An exposed stretch of β-strands poses an awkward chemical problem: its backbone needs precisely aligned hydrogen-bond partners, while its many small or polar residues leave little hydrophobic surface to bury. Such was the site on this target, the intracellular proteinase inhibitor BsuPI domain-containing protein from Exiguobacterium. Nothing here was measured; all structures and effects were predicted.

The target sequence, possibly a single domain of the protein: MKKLLIIPLLFSLAGCMSLDMKPSSQTIETGYTGSVKDGFVFEYKLTNTGDYPVKVDSRAGHLLNVKVRKHDSQKVVYDSYEEVEPKRLSKEVQPHKTVTLKRKVKAGVIPAGVYDIDYIVRDDKGESSGGDIEIRLN

The starting design, a 69-residue minibinder: VSSADVAYLTLHMEPFVAGGKTYISYEVTERRGNRETIARLIAPADAPPSEATREVFALLRKAKRKERQ

The binder's first strand paired with the target, its Leu9, Leu11 and Met13 making backbone hydrogen bonds to target Thr30, Ile28 and Gln26. Its helix placed Ser50, Phe57 and Arg61 along the target segment from Glu127 to Asp132. Each trial mutated the best binder design so far, called the incumbent.

## Trial 1: Y8I+M13I

Binder Tyr8 only grazed the target, while Met13 lay against target Gln26. The pair was predicted to be harmful. The binder adopted a different pose, with Ile13 hydrogen-bonding to the backbone of target Ser24 instead. Altered strand pairing may explain the loss, though neither mutation could be blamed alone.

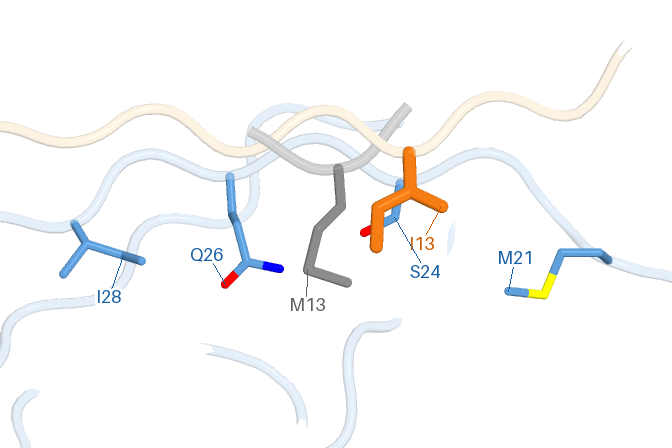
M13I near target Met21, Ser24, Gln26 and Ile28, with the old side chain gray, the new one orange and target residues blue. Each close-up shows one of several predicted models, with close polar atoms joined by dashes; the discussion ignores those that don't recur across predictions.

## Trial 2: T10S+R68Y

Binder Thr10 lightly touched target residues 27–29, and Arg68 brushed target Glu134. The variant was expected to be a weaker binder. Ser10 kept its marginal contacts, and Tyr68 found no lasting partner. The pose shifted and binder Ser50 lost a hydrogen bond to target Glu127, suggesting an indirect cost.

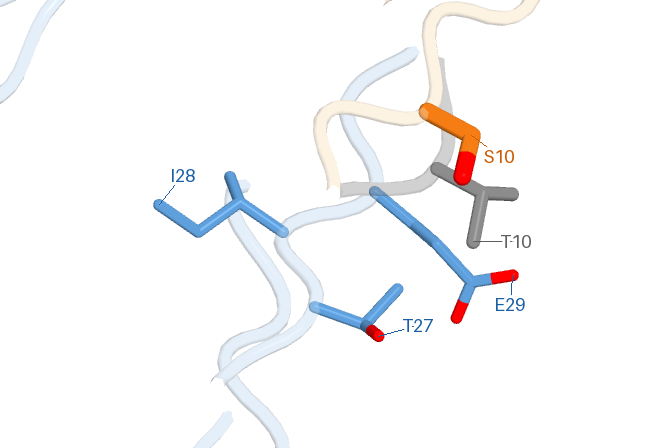
T10S beside target Thr27, Ile28 and Glu29.

## Trial 3: V1L+A7L+R40K

Binder Val1 made only glancing contacts, Ala7 rested on target Ile133, and Arg40 on target Leu5. These mutations were expected to reduce affinity. Leu1 reached target Thr33 and Lys40 added a backbone bond to target Ile6, but Leu7 left target Ile133 and Leu9 left target Tyr119. Leucine was perhaps too bulky for the space alanine had occupied.

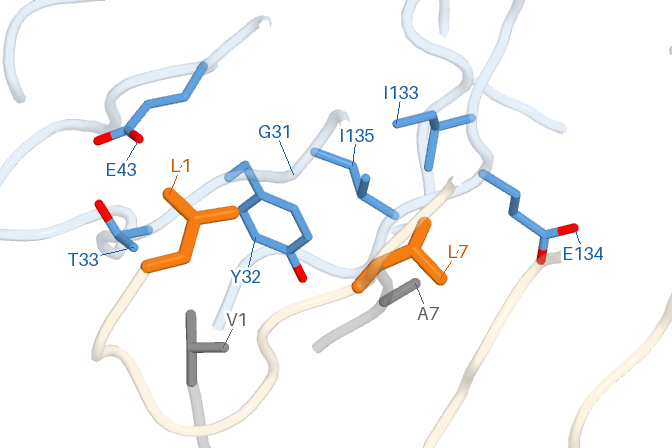
A7L and V1L near target Gly31, Thr33 and Ile133.

## Trial 4: E14D+A63M

Binder Glu14 hydrogen-bonded to target Ser25, and Ala63 contacted target Ile6. The result was far inferior by the score, and the binder could not be placed reliably. Aspartate's shorter reach might have mattered, but there were no dependable contacts to confirm this.

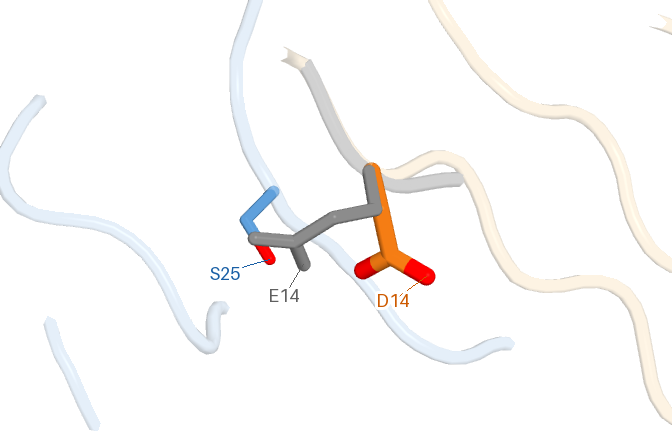
E14D near target Ser25, overlaid on the incumbent's pose.

## Trial 5: P15W+A47W

Binder Pro15 sat against target Pro23, Ser24 and Ser25, whereas Ala47 had no persistent contact. The tryptophans were predicted to be very harmful. No trustworthy complex emerged, possibly because a large side chain could not fit where the compact proline had sat.

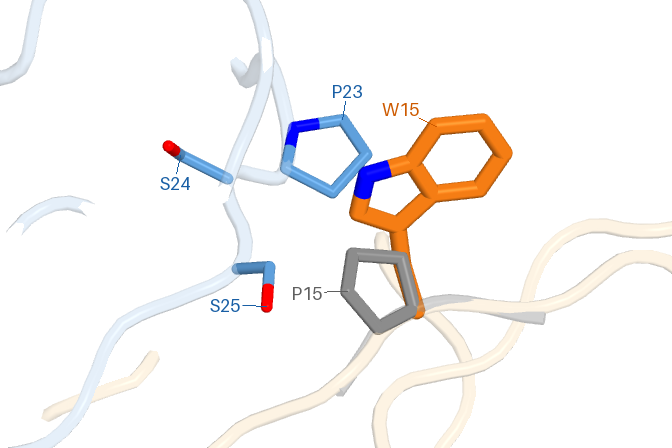
P15W on the incumbent's pose, with target Pro23, Ser24 and Ser25.

## Trial 6: H12T+M13I+I24V

Binder His12 hydrogen-bonded to target Gln26 and Thr27, Met13 paired with target Gln26, and Ile24 touched target Pro23. This combination was expected to enhance affinity, and it replaced the starting design as incumbent.

Thr12 gave up the histidine's hydrogen bonds. Ile13 kept the strand pairing and joined Val24 against target Pro23. Binder Pro49 also reached that proline, and binder Pro15 gained target Lys22. Threonine and isoleucine are β-branched and favor extended backbone, so a better-formed strand may have outweighed the lost bonds. M13I had also appeared in trial 1, a reminder that the outcome belonged to the whole set.

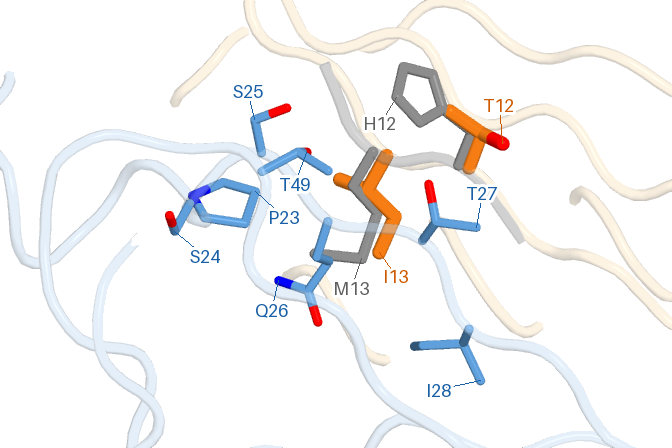
M13I and H12T along target Pro23 through Ile28.

## Trial 7: P44Y+A45F+F57Y

Binder Pro44 skimmed target Leu10, Ala45 skimmed target Met21 and Lys22, and Phe57 covered target Gly131. The variant was inferior to the new incumbent by the score. Yet Tyr44 settled against target Leu10 and Ser12, Tyr57 added a hydrogen bond to target Tyr119, and binder Thr53 gained target Ser129. These contacts did not explain the decline.

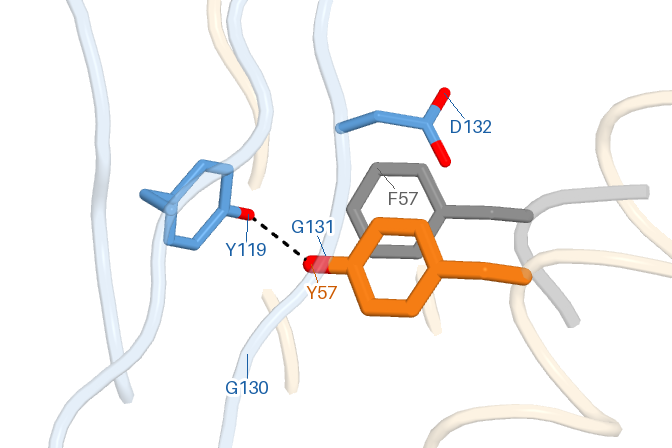
F57Y with target Tyr119, Gly130, Gly131 and Asp132.

## Trial 8: L11F+S50R+E51I

Binder Leu11 paired with target Ile28, Ser50 hydrogen-bonded to target Glu127 and touched target Ser128, and Glu51 had no stable partner. A weaker binder was expected. Phe11 preserved the leucine's contacts and Ile51 stayed unengaged, while Arg50 traded the serine's interactions for a salt bridge to target Glu127. A long, flexible side chain was probably a poor substitute for short-range hydrogen bonding.

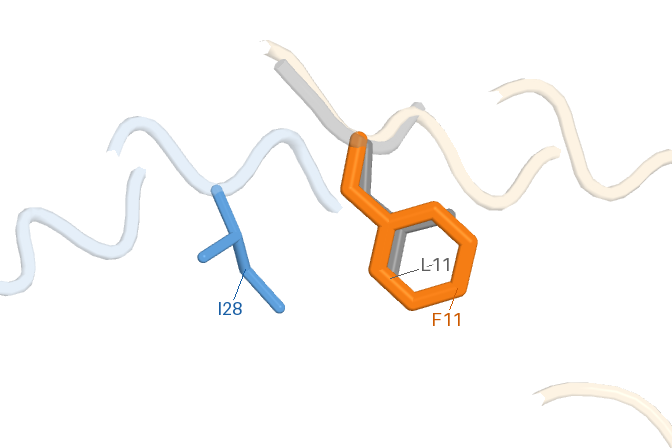
L11F against target Ile28.

## Trial 9: Y8M+Y26F+P44I

All three binder residues were peripheral: Tyr8 near target Thr30 and Ile133, Tyr26 near target Pro23, and Pro44 near target Leu10. The mutations were expected to reduce affinity sharply. No reliable pose remained to explain why, although residues with little target contact can still support the binder's own fold.

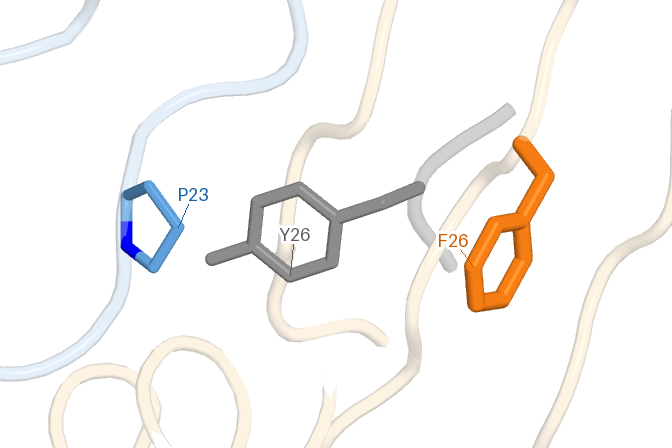
Y26F near target Pro23, superimposed on the incumbent's pose.

## Trial 10: Y26E+R32F+A45V

Binder Arg32 hydrogen-bonded to the backbone of target Glu134, while Tyr26 and Ala45 grazed the target loop at residues 21–23. The set was predicted to be strongly harmful. Phe32 lay across target residues 134–136 without that bond, Glu26 disengaged, and Val45 met target Pro23. Binder Leu9 also lost target Tyr119, and Pro15 lost target Lys22. The added packing apparently could not repay these losses.

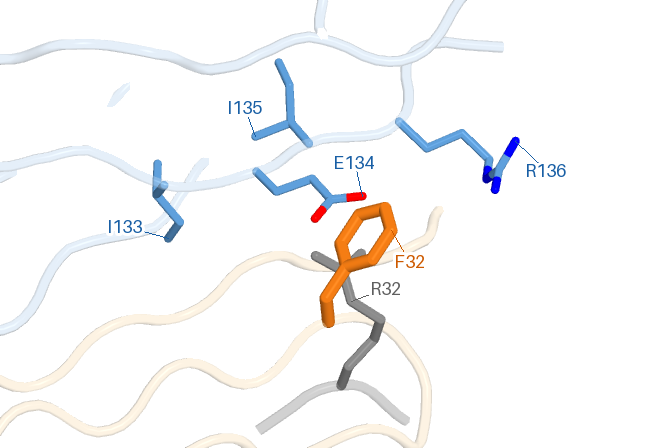
R32F beside target Ile133, Glu134, Ile135 and Arg136.

## Trial 11: I13L+F57Y

Binder Ile13 contacted target Pro23 and Gln26, and Phe57 lay over target Gly131. The variant was expected to be a much weaker binder. Leu13 retained only target Gln26, and Tyr57 again hydrogen-bonded to target Tyr119. In the shifted pose, binder Leu9 lost that tyrosine and Pro49 lost target Pro23. Two conservative mutations may thus have disturbed packing well beyond their own positions.

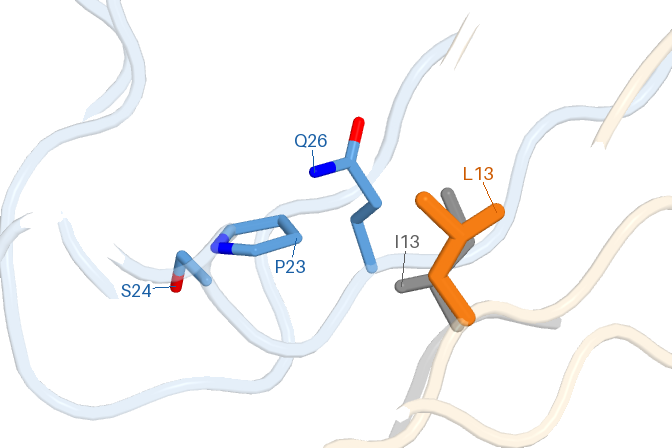
I13L with target Pro23, Ser24 and Gln26.

## Trial 12: P15M+P48N

Binder Pro15 rested against target Lys22 and Ser25, and Pro48 just reached target Glu127. By the score, this variant was greatly inferior, and its placement was uncertain. Proline restricts the backbone, so lost rigidity was a plausible cause, consistent with trial 5, though Pro15 was not mutated alone in either case.

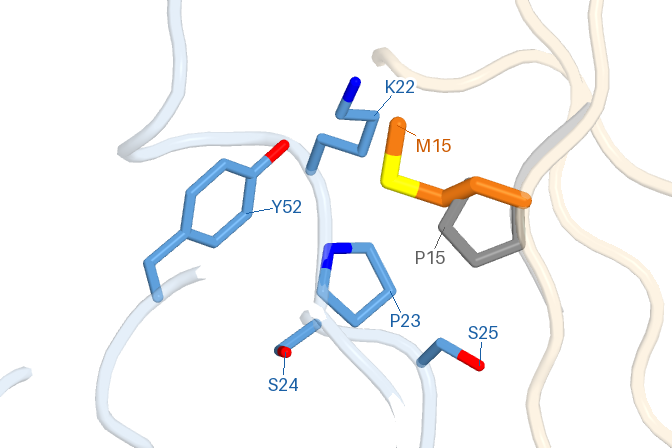
P15M on the incumbent's pose, near target Lys22 through Ser25 and Tyr52.

## Trial 13: P49L+T53V

In the binder's helix, Pro49 touched target Pro23 and Glu127, while Thr53 brushed target Ser129 and Gly130. The pair was predicted to be helpful and was carried into the incumbent. The pose shifted, Leu49 kept only target Glu127, and Val53 packed against target Ser129. Valine resembles threonine with a methyl in place of the hydroxyl, so it may have been easier to bury against the strand. Its contribution could not be separated from that of Leu49.

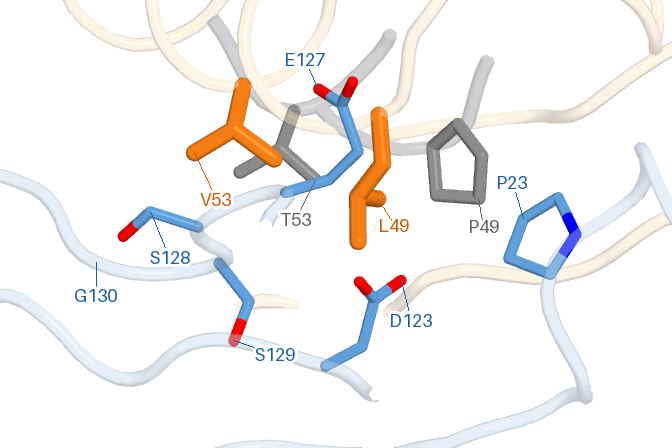
P49L and T53V near target Pro23 and Glu127 through Gly130.

## Trial 14: Y8I+T22E

Binder Tyr8 made faint contact with target Thr30, Gly31 and Ile133, as did Thr22 with target Lys22. The mutations were predicted to be harmless but offered no clear gain, so the incumbent stayed. In a shifted pose, Ile8 met target Glu29 and Glu22 formed a salt bridge with target Lys22. Surface ion pairs often barely repay the cost of displacing water, which may have applied here.

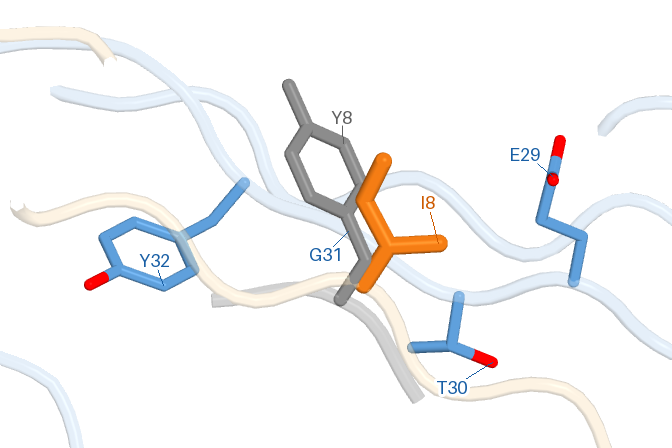
Y8I beside target Glu29, Thr30, Gly31 and Tyr32.

## Trial 15: A4W+L11F+L49D

Binder Ala4 grazed target Asn138, Leu11 paired with target Ile28, and Leu49 leaned on target Glu127. Affinity was expected to fall steeply. The binder docked differently, with Trp4 on a patch around target Thr30, Phe11 paired with target Ser24, and Asp49 near the like-charged target Asp20. Repulsion between Asp49 and target Glu127, together with the added bulk, could have disfavored the earlier arrangement.

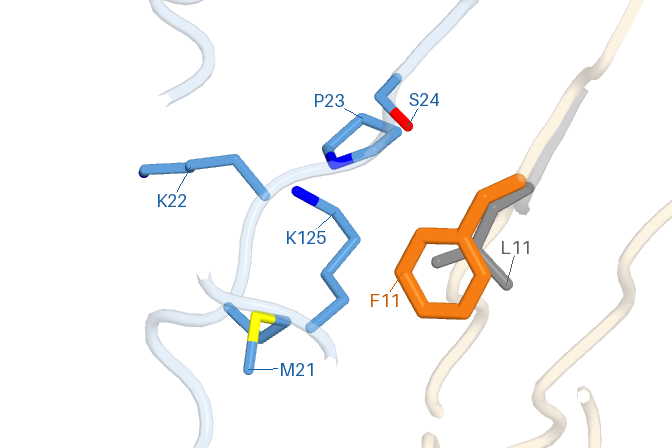
L11F near target Ser24 and Lys125, with the old binder laid onto the new pose.

## Trial 16: L49I+F57Y+R61K

Binder Leu49 contacted target Glu127, Phe57 covered target Gly131 and Asp132, and Arg61 formed a salt bridge with that aspartate. The variant was expected to bind more weakly. As the pose shifted, Ile49 moved to target Pro23 and Tyr57 kept only target Gly131, while Lys61 maintained the bridge. Poorer seating of the helix was a possible cause.

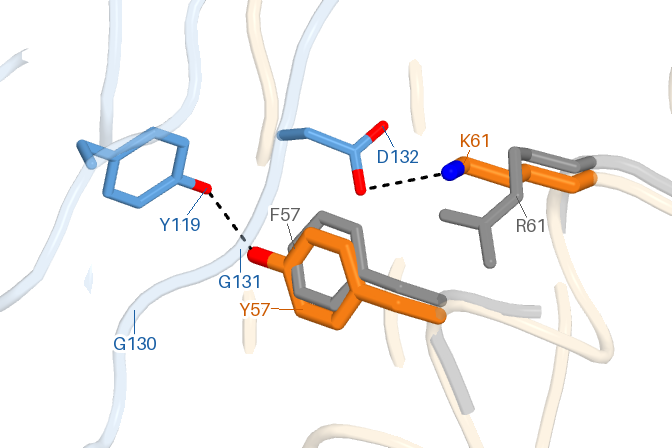
F57Y and R61K with target Tyr119, Gly130, Gly131 and Asp132.

## The resulting design

The best design overall came from trial 13 and carried H12T+M13I+I24V+P49L+T53V. It was superior to the start by the score, and its interface was predicted with confidence.

Its sequence: VSSADVAYLTLTIEPFVAGGKTYVSYEVTERRGNRETIARLIAPADAPLSEAVREVFALLRKAKRKERQ

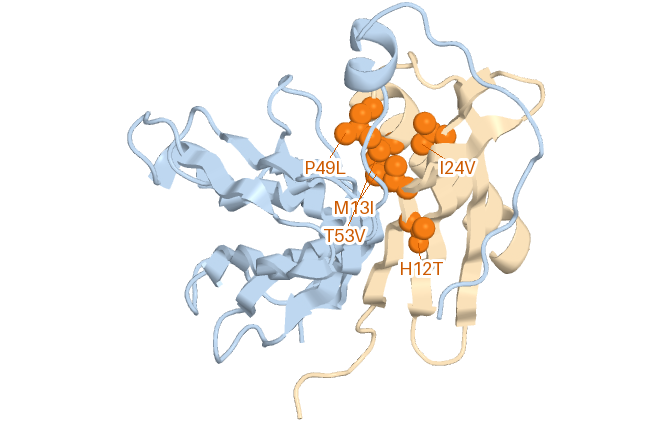
The final complex, with the target pale blue, the binder pale orange and the side chains that differ from the start as orange spheres.

## What this target wants

The predictions favored a binder strand whose residues 9, 11 and 13 paired with the backbone of target Thr30, Ile28 and Gln26. Small to medium nonpolar side chains accompanied that pairing: Ala7 on target Ile133, Leu9 on target Tyr119 and Ile133, Leu11 on target Ile28, and Pro15 on target Ser25. β-branched residues at binder positions 12, 13 and 24 were favored as a group, and Arg32 supplied a hydrogen bond to the backbone of target Glu134.

Along the binder's helix, the preferred arrangement put aliphatic Leu49 and small, hydrogen-bonding Ser50 at target Glu127, Val53 on target Ser129, the flat ring of Phe57 over target Gly131, and positively charged Arg61 at target Asp132.

The predictions disfavored variants that replaced binder Pro15, Arg32 or Ser50, enlarged positions 7 or 11, shortened Glu14, or put aspartate at 49 or tyrosine at 57. Each warning rested on combined mutations, so none isolated a single cause. Extra contacts often brought no predicted benefit, and every variant seen to change the strand pairing was expected to be a weaker binder.